# Reading an antibody interface on an SgcJ/EcaC family oxidoreductase, mutation by mutation

What does an antibody meet on this target? The covered surface is built mostly from loops, with a short helical stretch and the edge of a strand beside them. Oily side chains and prolines dominate it, with acidic residues in between. The target is an SgcJ/EcaC family oxidoreductase from Myxococcota, and the sequence shown may be one domain of it. The binder is an antibody Fv, a VH paired with a VL, both numbered sequentially along the chains shown.

Nothing here is measured: the structures are computed, and each effect reported rests on how a structure prediction model rates the interface.

Target sequence: MASSASQAGAEDTTTPSTDEKAIRDLVEAWAQAVRDGDMDGVLAHHTMDVVMFDVPLPLQRTGLAAYRAAWEPFLSGGPHRGFTLGELSITAGGAAAFCHALVRVGDENDFAVRLTLGLVKARGRWLIAHEHHSAPLAEG

Starting design: VH: EVQLVESGGGVVQPGRSLRLSCAASGFTSNLFSMHWVRQAPGRGLEWVAVIIILWNQIHYVDSVKGRFTISRDNSKNTLYLQMNSLRAEDTAVYFCASSSYSRPDAMLYWGQGTLVTVSS VL: DIQMTQSPSSLSASVGDRVTITCRASQSILLGLNWYQQKPGKAPNLLIFAASRLQSGVPSRFSGSGSGTEFTLTISSLQPEDFAAYYCLQYFDETRTFGQGTRLEIK

Co-folded model of the target and the binder:
Amino acid sequence: MASSASQAGAEDTTTPSTDEKAIRDLVEAWAQAVRDGDMDGVLAHHTMDVVMFDVPLPLQRTGLAAYRAAWEPFLSGGPHRGFTLGELSITAGGAAAFCHALVRVGDENDFAVRLTLGLVKARGRWLIAHEHHSAPLAEG
Amino acid sequence: EVQLVESGGGVVQPGRSLRLSCAASGFTSNLFSMHWVRQAPGRGLEWVAVIIILWNQIHYVDSVKGRFTISRDNSKNTLYLQMNSLRAEDTAVYFCASSSYSRPDAMLYWGQGTLVTVSS
Amino acid sequence: DIQMTQSPSSLSASVGDRVTITCRASQSILLGLNWYQQKPGKAPNLLIFAASRLQSGVPSRFSGSGSGTEFTLTISSLQPEDFAAYYCLQYFDETRTFGQGTRLEIK
Repeated sequence: MASSASQAGAEDTTTPSTDEKAIRDLVEAWAQAVRDGDMDGVLAHHTMDVVMFDVPLPLQRTGLAAYRAAWEPFLSGGPHRGFTLGELSITAGGAAAFCHALVRVGDENDFAVRLTLGLVKARGRWLIAHEHHSAPLAEG
Repeated sequence: EVQLVESGGGVVQPGRSLRLSCAASGFTSNLFSMHWVRQAPGRGLEWVAVIIILWNQIHYVDSVKGRFTISRDNSKNTLYLQMNSLRAEDTAVYFCASSSYSRPDAMLYWGQGTLVTVSS
Repeated sequence: DIQMTQSPSSLSASVGDRVTITCRASQSILLGLNWYQQKPGKAPNLLIFAASRLQSGVPSRFSGSGSGTEFTLTISSLQPEDFAAYYCLQYFDETRTFGQGTRLEIK
């Protein structure tokens, strides 16, 4: 299987399902870490120089320390068992990928947050380099 | 729309504690943040604290850090302000205010306020 | 901390006058400024958000301008119901800071 599955050109370079599966597993592991309140698991899948855009201020957060600081209040607020990703869509290239999903935070929330991730592959491992949370404005 | 009603104000001695409540009703699923804003008699507005509801992010004005705690009961749509170690300069009308996803950085809905008097 | 300096502290004007109120921030806050009106004994009301955007239901005689550190609220033709206090509020960072307020009195 190693030489057949990695059938060098066909599966590893032209078949996004292998990278798509790896990215899907990574993103679901991240979501599970959020549900579990596992800060180490939330951080483990991000580059050291990650850039995060989020709905609350500030305008952006750069680096794992700032990323951690953004997640600390949310994770400390209690159980997040309803944290789920819907409509996860992954587009993977050889060294870079992006994905997007809708986020439900709890049983009492509709999908109110949009998630976009930018990923890079380094030393055979996918990592999140950019994490963007957004919510639509309601005209009122 | 959204209605906000504060309660829990009163007269207390310095060093004592008081808890304010703000009940939200109406279209509360659209609320983005909730705030406490105070106004001493004859004075201007002073922002006190915020909770960003979904994110559970909390921030305070420096003069109340360590003494005041903002919190929210999502099941009751009620905002709280626990005020410990009260001082005379905390005497004010305390307003509850909220933003919505349409205006996430503006305090759009306001209550009528509740008076806190700290005096010996 | 971001400091907001509002001027003038009080102002008297006649119906029909053009009135201008100024806010200065101690550092750039980009467009992160709102204007509020407060009538005596009432809660504040939002007038202007994002420095220049008029809130729904606010009369068009109110306008806001500025960016960075200098901001202006203008009432183009003062009406009797505009007798109130006016406050700017910065929301550039995670905290909020009101200006000291301007009390507008009708002559």

In the starting model, VH does most of the work. From CDR-H2, W55 hydrogen-bonds to target D54, rests against D54, V55, P56 and V113, and shares a backbone-to-backbone hydrogen bond with F74. Around it, I52 and Q57 touch P56, Q57 also reaches P73, N56 hydrogen-bonds to the backbone of P73, and L54 meets V105. F32 in CDR-H1 covers V55. In CDR-H3, Y101, S102 and P104 lie against A135, A138 and L137. VL contributes E94, which sits on L57. This design is the first reference, and each mutant is compared with the reference of its moment.

## VH F to W at position 32

Problem: Position 32 lies in CDR-H1. The mutation swaps one aromatic ring for a larger one. Does the target accommodate the extra size?

Solution: The mutant ranks worse than the reference, which stays. F32 rests on target V55, while W32 has no placement the model is sure of. A plausible reading is that the bulkier ring fits poorly here.

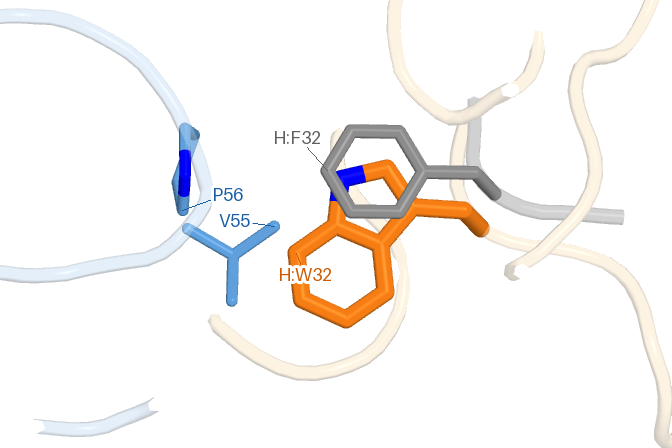
VH F to W at position 32, with the old side chain in gray, the new one in orange and target residues V55 and P56 in blue. Throughout, dashed lines are the polar contacts of just the one model drawn; the text goes by what most predictions agree on, which may be fewer bonds.

## VH W to I at position 55

Problem: Position 55 is in CDR-H2. The mutation replaces a large aromatic side chain that can hydrogen-bond with a smaller, purely oily one. Is oiliness enough?

Solution: The mutation is computed to be unfavorable, and the reference is kept. W55 holds a hydrogen bond to D54, contacts with D54, V55, P56 and V113, and a backbone pairing with F74. For I55 the model offers no trustworthy arrangement. Isoleucine cannot make a side-chain hydrogen bond and covers less surface, which probably accounts for the loss.

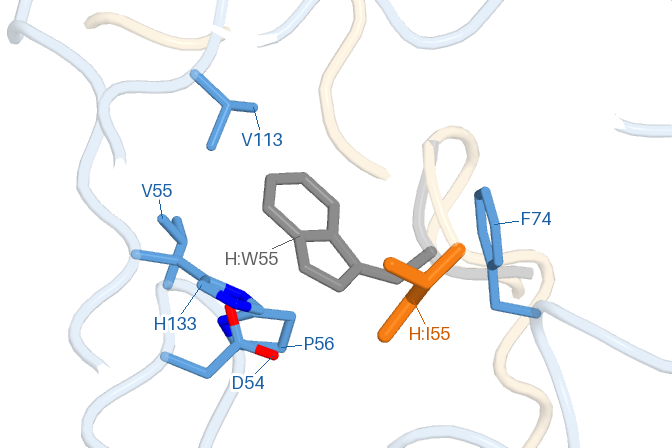
VH W to I at position 55, the mutant laid onto the earlier design's pose, with target residues D54, V55, P56, F74, V113 and H133.

## VH S to R at position 100

Problem: Position 100 is in CDR-H3. The mutation turns a small polar residue into a long, positively charged one. What does the added reach and charge do?

Solution: Predicted affinity rises, and the mutant becomes the new reference. S100 has no lasting contact with the target, and R100 only grazes target G140. So slight a touch does not explain the gain.

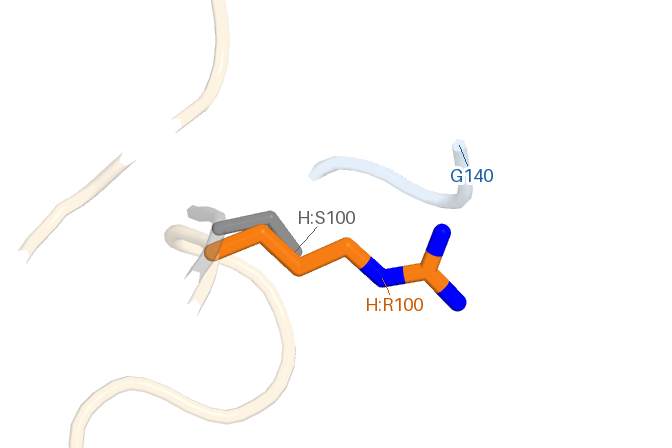
VH S to R at position 100, with target residue G140.

## VH L to I at position 54

Problem: Position 54 is in CDR-H2. Leucine and isoleucine have the same atoms but branch at different points. Can so small a change matter?

Solution: It matters a great deal: the mutant scores far below the reference, which does not change. L54 nestles against target V105 and F111, and I54 gets no reliable pose. As oiliness barely changes, the shape of the side chain is the likelier cause.

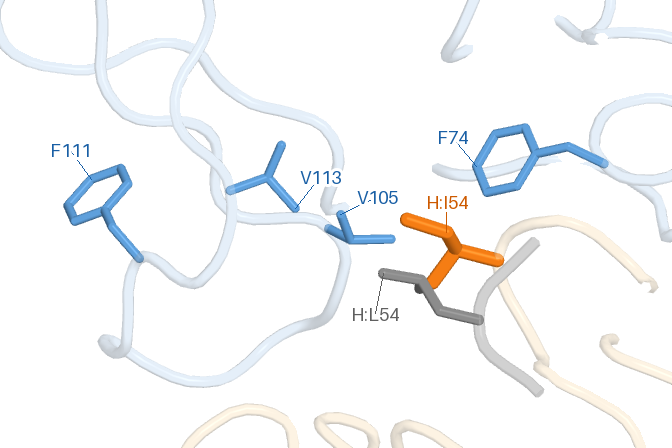
VH L to I at position 54, with target residues F74, V105, F111 and V113.

## VH F to Y at position 32

Problem: Back in CDR-H1, the mutation keeps the ring of F32 and adds a hydroxyl group. How does the target respond to that one polar group?

Solution: The mutation is predicted to destabilize the complex, so F32 remains. The phenylalanine covers both V55 and P56, whereas Y32 keeps only V55. A polar hydroxyl may simply gain little beside such oily neighbors.

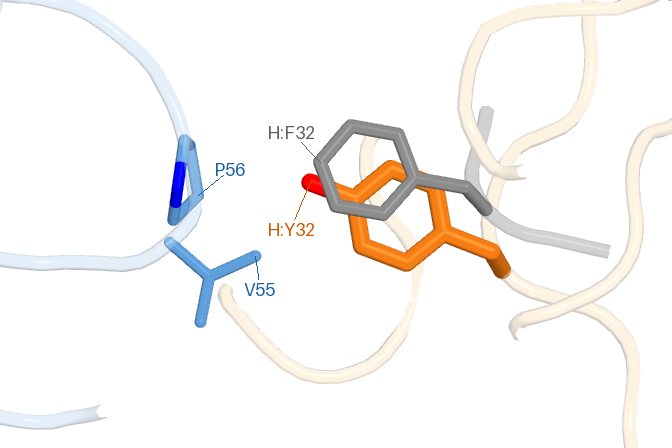
VH F to Y at position 32, with target residues V55 and P56.

## VL D to G at position 93

Problem: Position 93 is in CDR-L3 of VL. The mutation removes a charged side chain altogether. Is that side chain needed?

Solution: The mutant ranks far worse, and the reference holds. Yet D93 does no more than brush target L57, and G93 has no dependable pose to compare. The contacts do not explain so large a loss. Glycine does make a loop more flexible, which may play a part.

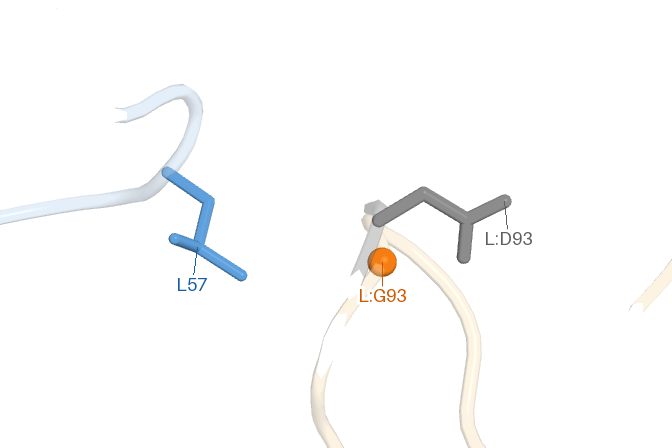
VL D to G at position 93, with target residue L57.

## VH Y to L at position 101

Problem: Position 101 is in CDR-H3, next to the arginine now in the reference. The mutation exchanges an aromatic ring with a hydroxyl for a smaller, oily side chain. Which suits this spot?

Solution: Leucine does, by prediction: the mutant scores above the reference and replaces it. Y101 lies against target F111, while L101 moves to A135. Neighboring S102 also gains a backbone-to-backbone hydrogen bond with A138. Perhaps a smaller side chain lets the loop settle closer.

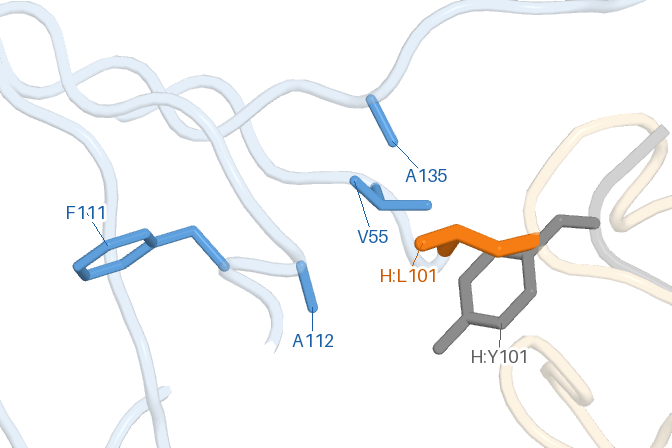
VH Y to L at position 101, with target residues V55, F111, A112 and A135.

## VH F to Q at position 32

Problem: At the same CDR-H1 position, the mutation now trades the aromatic ring for a flexible, polar amide. Can polarity work here?

Solution: Predicted affinity falls sharply, and F32 is retained. The ring covers V55 and P56, but Q32 cannot be placed with confidence. Losing an oily surface opposite oily target residues is the probable cause.

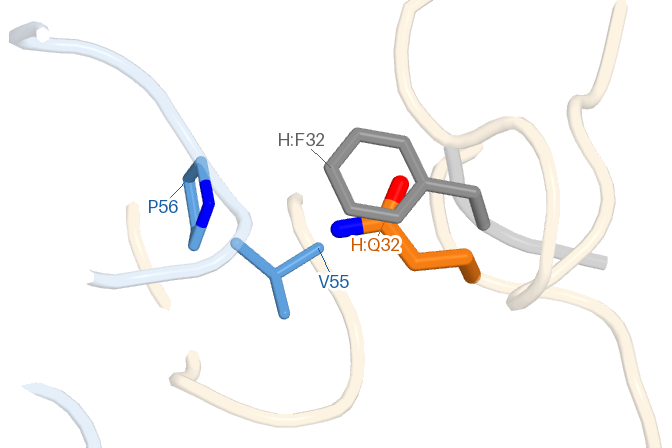
VH F to Q at position 32, with target residues V55 and P56.

## VL F to G at position 92

Problem: Position 92 sits beside D93 in CDR-L3. The mutation strips away a whole aromatic ring. What is lost, or gained, without it?

Solution: The complex is predicted to be stabilized, and the mutant becomes the reference. The contacts are silent on why, since F92 and G92 alike make only a glancing touch on target L57. The reason stays open.

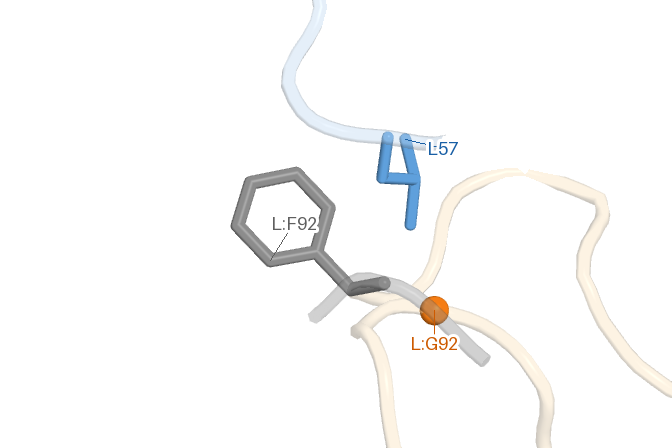
VL F to G at position 92, with target residue L57.

## VH W to V at position 55

Problem: CDR-H2 position 55 returns, this time with valine, smaller still than isoleucine. Does a compact oily residue serve?

Solution: It is computed to be strongly unfavorable, and W55 stays in the reference. The tryptophan's hydrogen bond to D54, its contacts with D54, V55, P56 and V113 and its backbone pairing with F74 have no confident counterpart in the mutant. As with isoleucine, a small side chain without hydrogen-bonding ability seems a poor substitute.

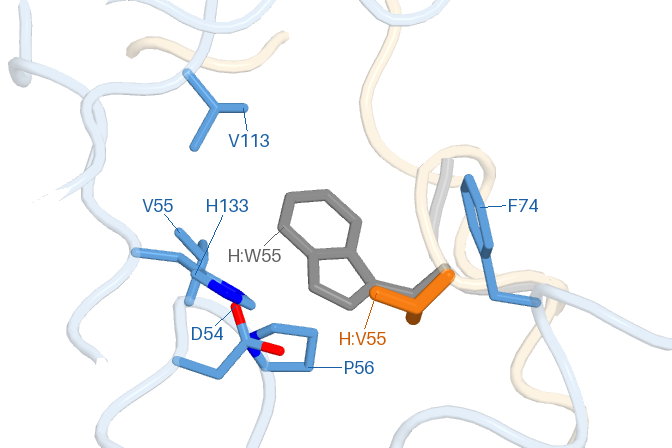
VH W to V at position 55, the mutant laid onto the earlier design's pose, with target residues D54, V55, P56, F74, V113 and H133.

## VH P to L at position 104

Problem: Position 104 is in CDR-H3. The mutation replaces a rigid proline with a longer, more flexible oily side chain. Does the loop benefit?

Solution: The mutant ranks better and is carried forward as the reference. P104 only skims target L137, while L104 settles firmly against it, a sensible match of oily with oily. The neighbors shift too: W55 gains F111, and L101 trades A135 for V55. S102 gives up its backbone hydrogen bond with A138, so the gain comes despite one loss.

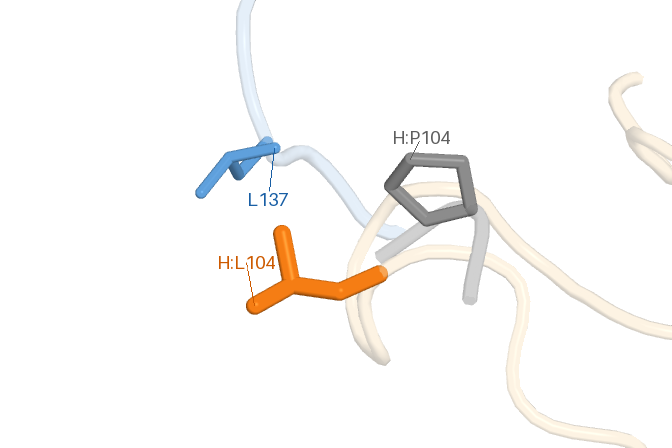
VH P to L at position 104, with target residue L137.

## VH F to L at position 32

Problem: CDR-H1 position 32 is tested with leucine, which is oily like phenylalanine but has no ring. Is oiliness alone sufficient?

Solution: The mutant scores below the reference, so F32 stays. F32 sits on V55, and L32 turns to F111 instead. L101 picks up A135 and L137, but W55 loses F111. The new contacts evidently do not compensate, which suggests that the flat ring itself is useful.

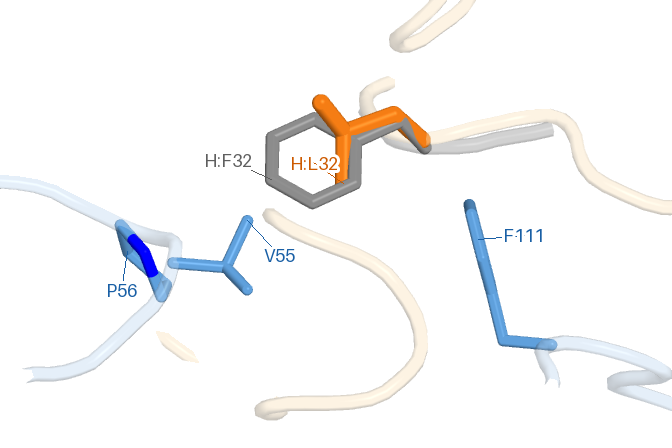
VH F to L at position 32, with target residues V55, P56 and F111.

## VH W to Y at position 55

Problem: At CDR-H2 position 55, tyrosine is aromatic and can hydrogen-bond, but it is smaller than tryptophan. Is it close enough?

Solution: Not according to the model, which ranks the mutant far worse and leaves W55 in place. Y55 still touches D54, V55 and P56, and it gains a backbone-to-backbone hydrogen bond with F74. It loses the hydrogen bond to D54 and the contact with F111. The larger ring system of tryptophan appears to matter.

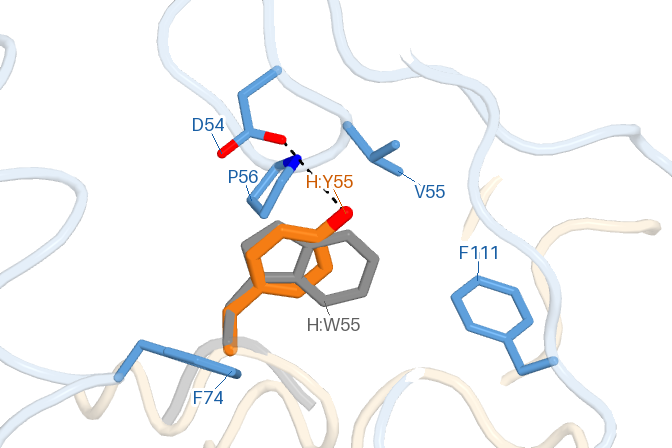
VH W to Y at position 55, with target residues D54, V55, P56, F74 and F111.

## VH N to Y at position 30

Problem: Position 30 is in CDR-H1. The mutation puts a large aromatic residue in place of a small polar one. Is there room, and is there a partner?

Solution: The mutation is predicted to destabilize the complex severely, and N30 is kept. The asparagine lies against target D110 and F111, while Y30 has no pose to rely on. The added bulk is the likeliest problem.

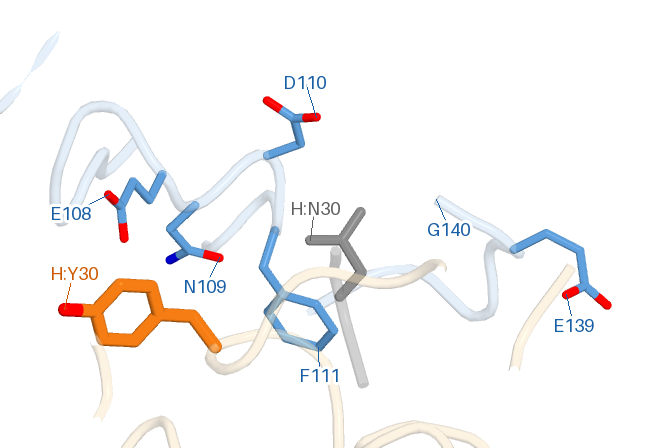
VH N to Y at position 30, the mutant laid onto the earlier design's pose, with target residues E108, N109, D110, F111, E139 and G140.

## VH Q to W at position 57

Problem: Position 57 closes the contact region of CDR-H2. The mutation replaces a slim polar side chain with the largest aromatic one. Does more surface mean more binding?

Solution: Not in this model: predicted affinity falls far below that of the reference, which stands. Q57 fits against target P56 and P73, and W57 finds no convincing place. Size is again the simplest explanation.

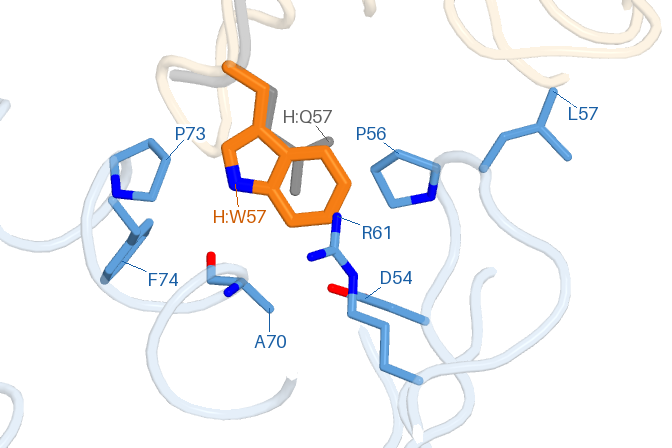
VH Q to W at position 57, the mutant laid onto the earlier design's pose, with target residues D54, P56, L57, R61, A70, P73 and F74.

## The best design and what this target wants

The best design carries four mutations: S to R at position 100, Y to L at 101 and P to L at 104 in VH, and F to G at 92 in VL. It ranks far better than the start, and its interface is modelled with confidence.

Final design: VH: EVQLVESGGGVVQPGRSLRLSCAASGFTSNLFSMHWVRQAPGRGLEWVAVIIILWNQIHYVDSVKGRFTISRDNSKNTLYLQMNSLRAEDTAVYFCASSRLSRLDAMLYWGQGTLVTVSS VL: DIQMTQSPSSLSASVGDRVTITCRASQSILLGLNWYQQKPGKAPNLLIFAASRLQSGVPSRFSGSGSGTEFTLTISSLQPEDFAAYYCLQYGDETRTFGQGTRLEIK

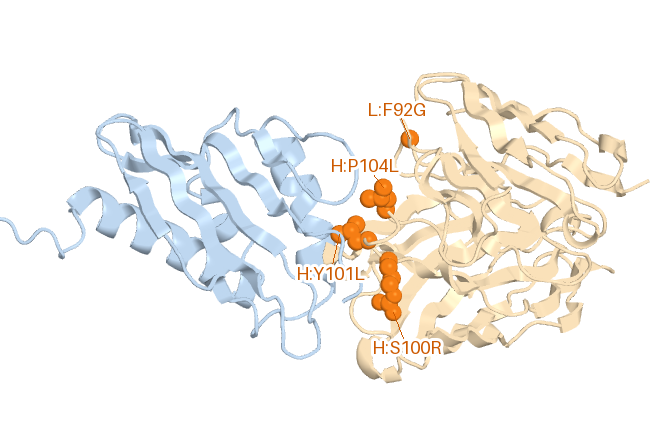
The whole final complex, with the target in pale blue, the binder in pale orange and the side chains that differ from the start as orange spheres.

In this final model R100 forms a salt bridge with target E139, and S102 hydrogen-bonds to the same residue. Neither contact can be credited to a single mutation, because several changes had accumulated by then.

What do the predictions favor? At the center, a tryptophan at VH position 55, bonded to D54 and spread over V55, P56 and F111; isoleucine, valine and tyrosine all do worse. At VH position 32 they favor phenylalanine against V55: a larger ring, an added hydroxyl, a ringless oily chain and a polar amide all lose, the amide most heavily. L54 is best left as leucine against V105 and F111, at least compared with isoleucine.

Around that core, the predictions favor modest polar side chains at VH positions 30 and 57, and the one bulky aromatic tried at each is costly. In CDR-H3 they favor oily leucines at 101 and 104, facing V55, F111 and L137, and a positive charge at 100, where acidic E139 is within reach. In VL, glycine is favored at 92 but not at 93, and the contacts explain neither result. The pattern to avoid is a swap that adds bulk or polarity where the fit is already close, or that shrinks the central tryptophan.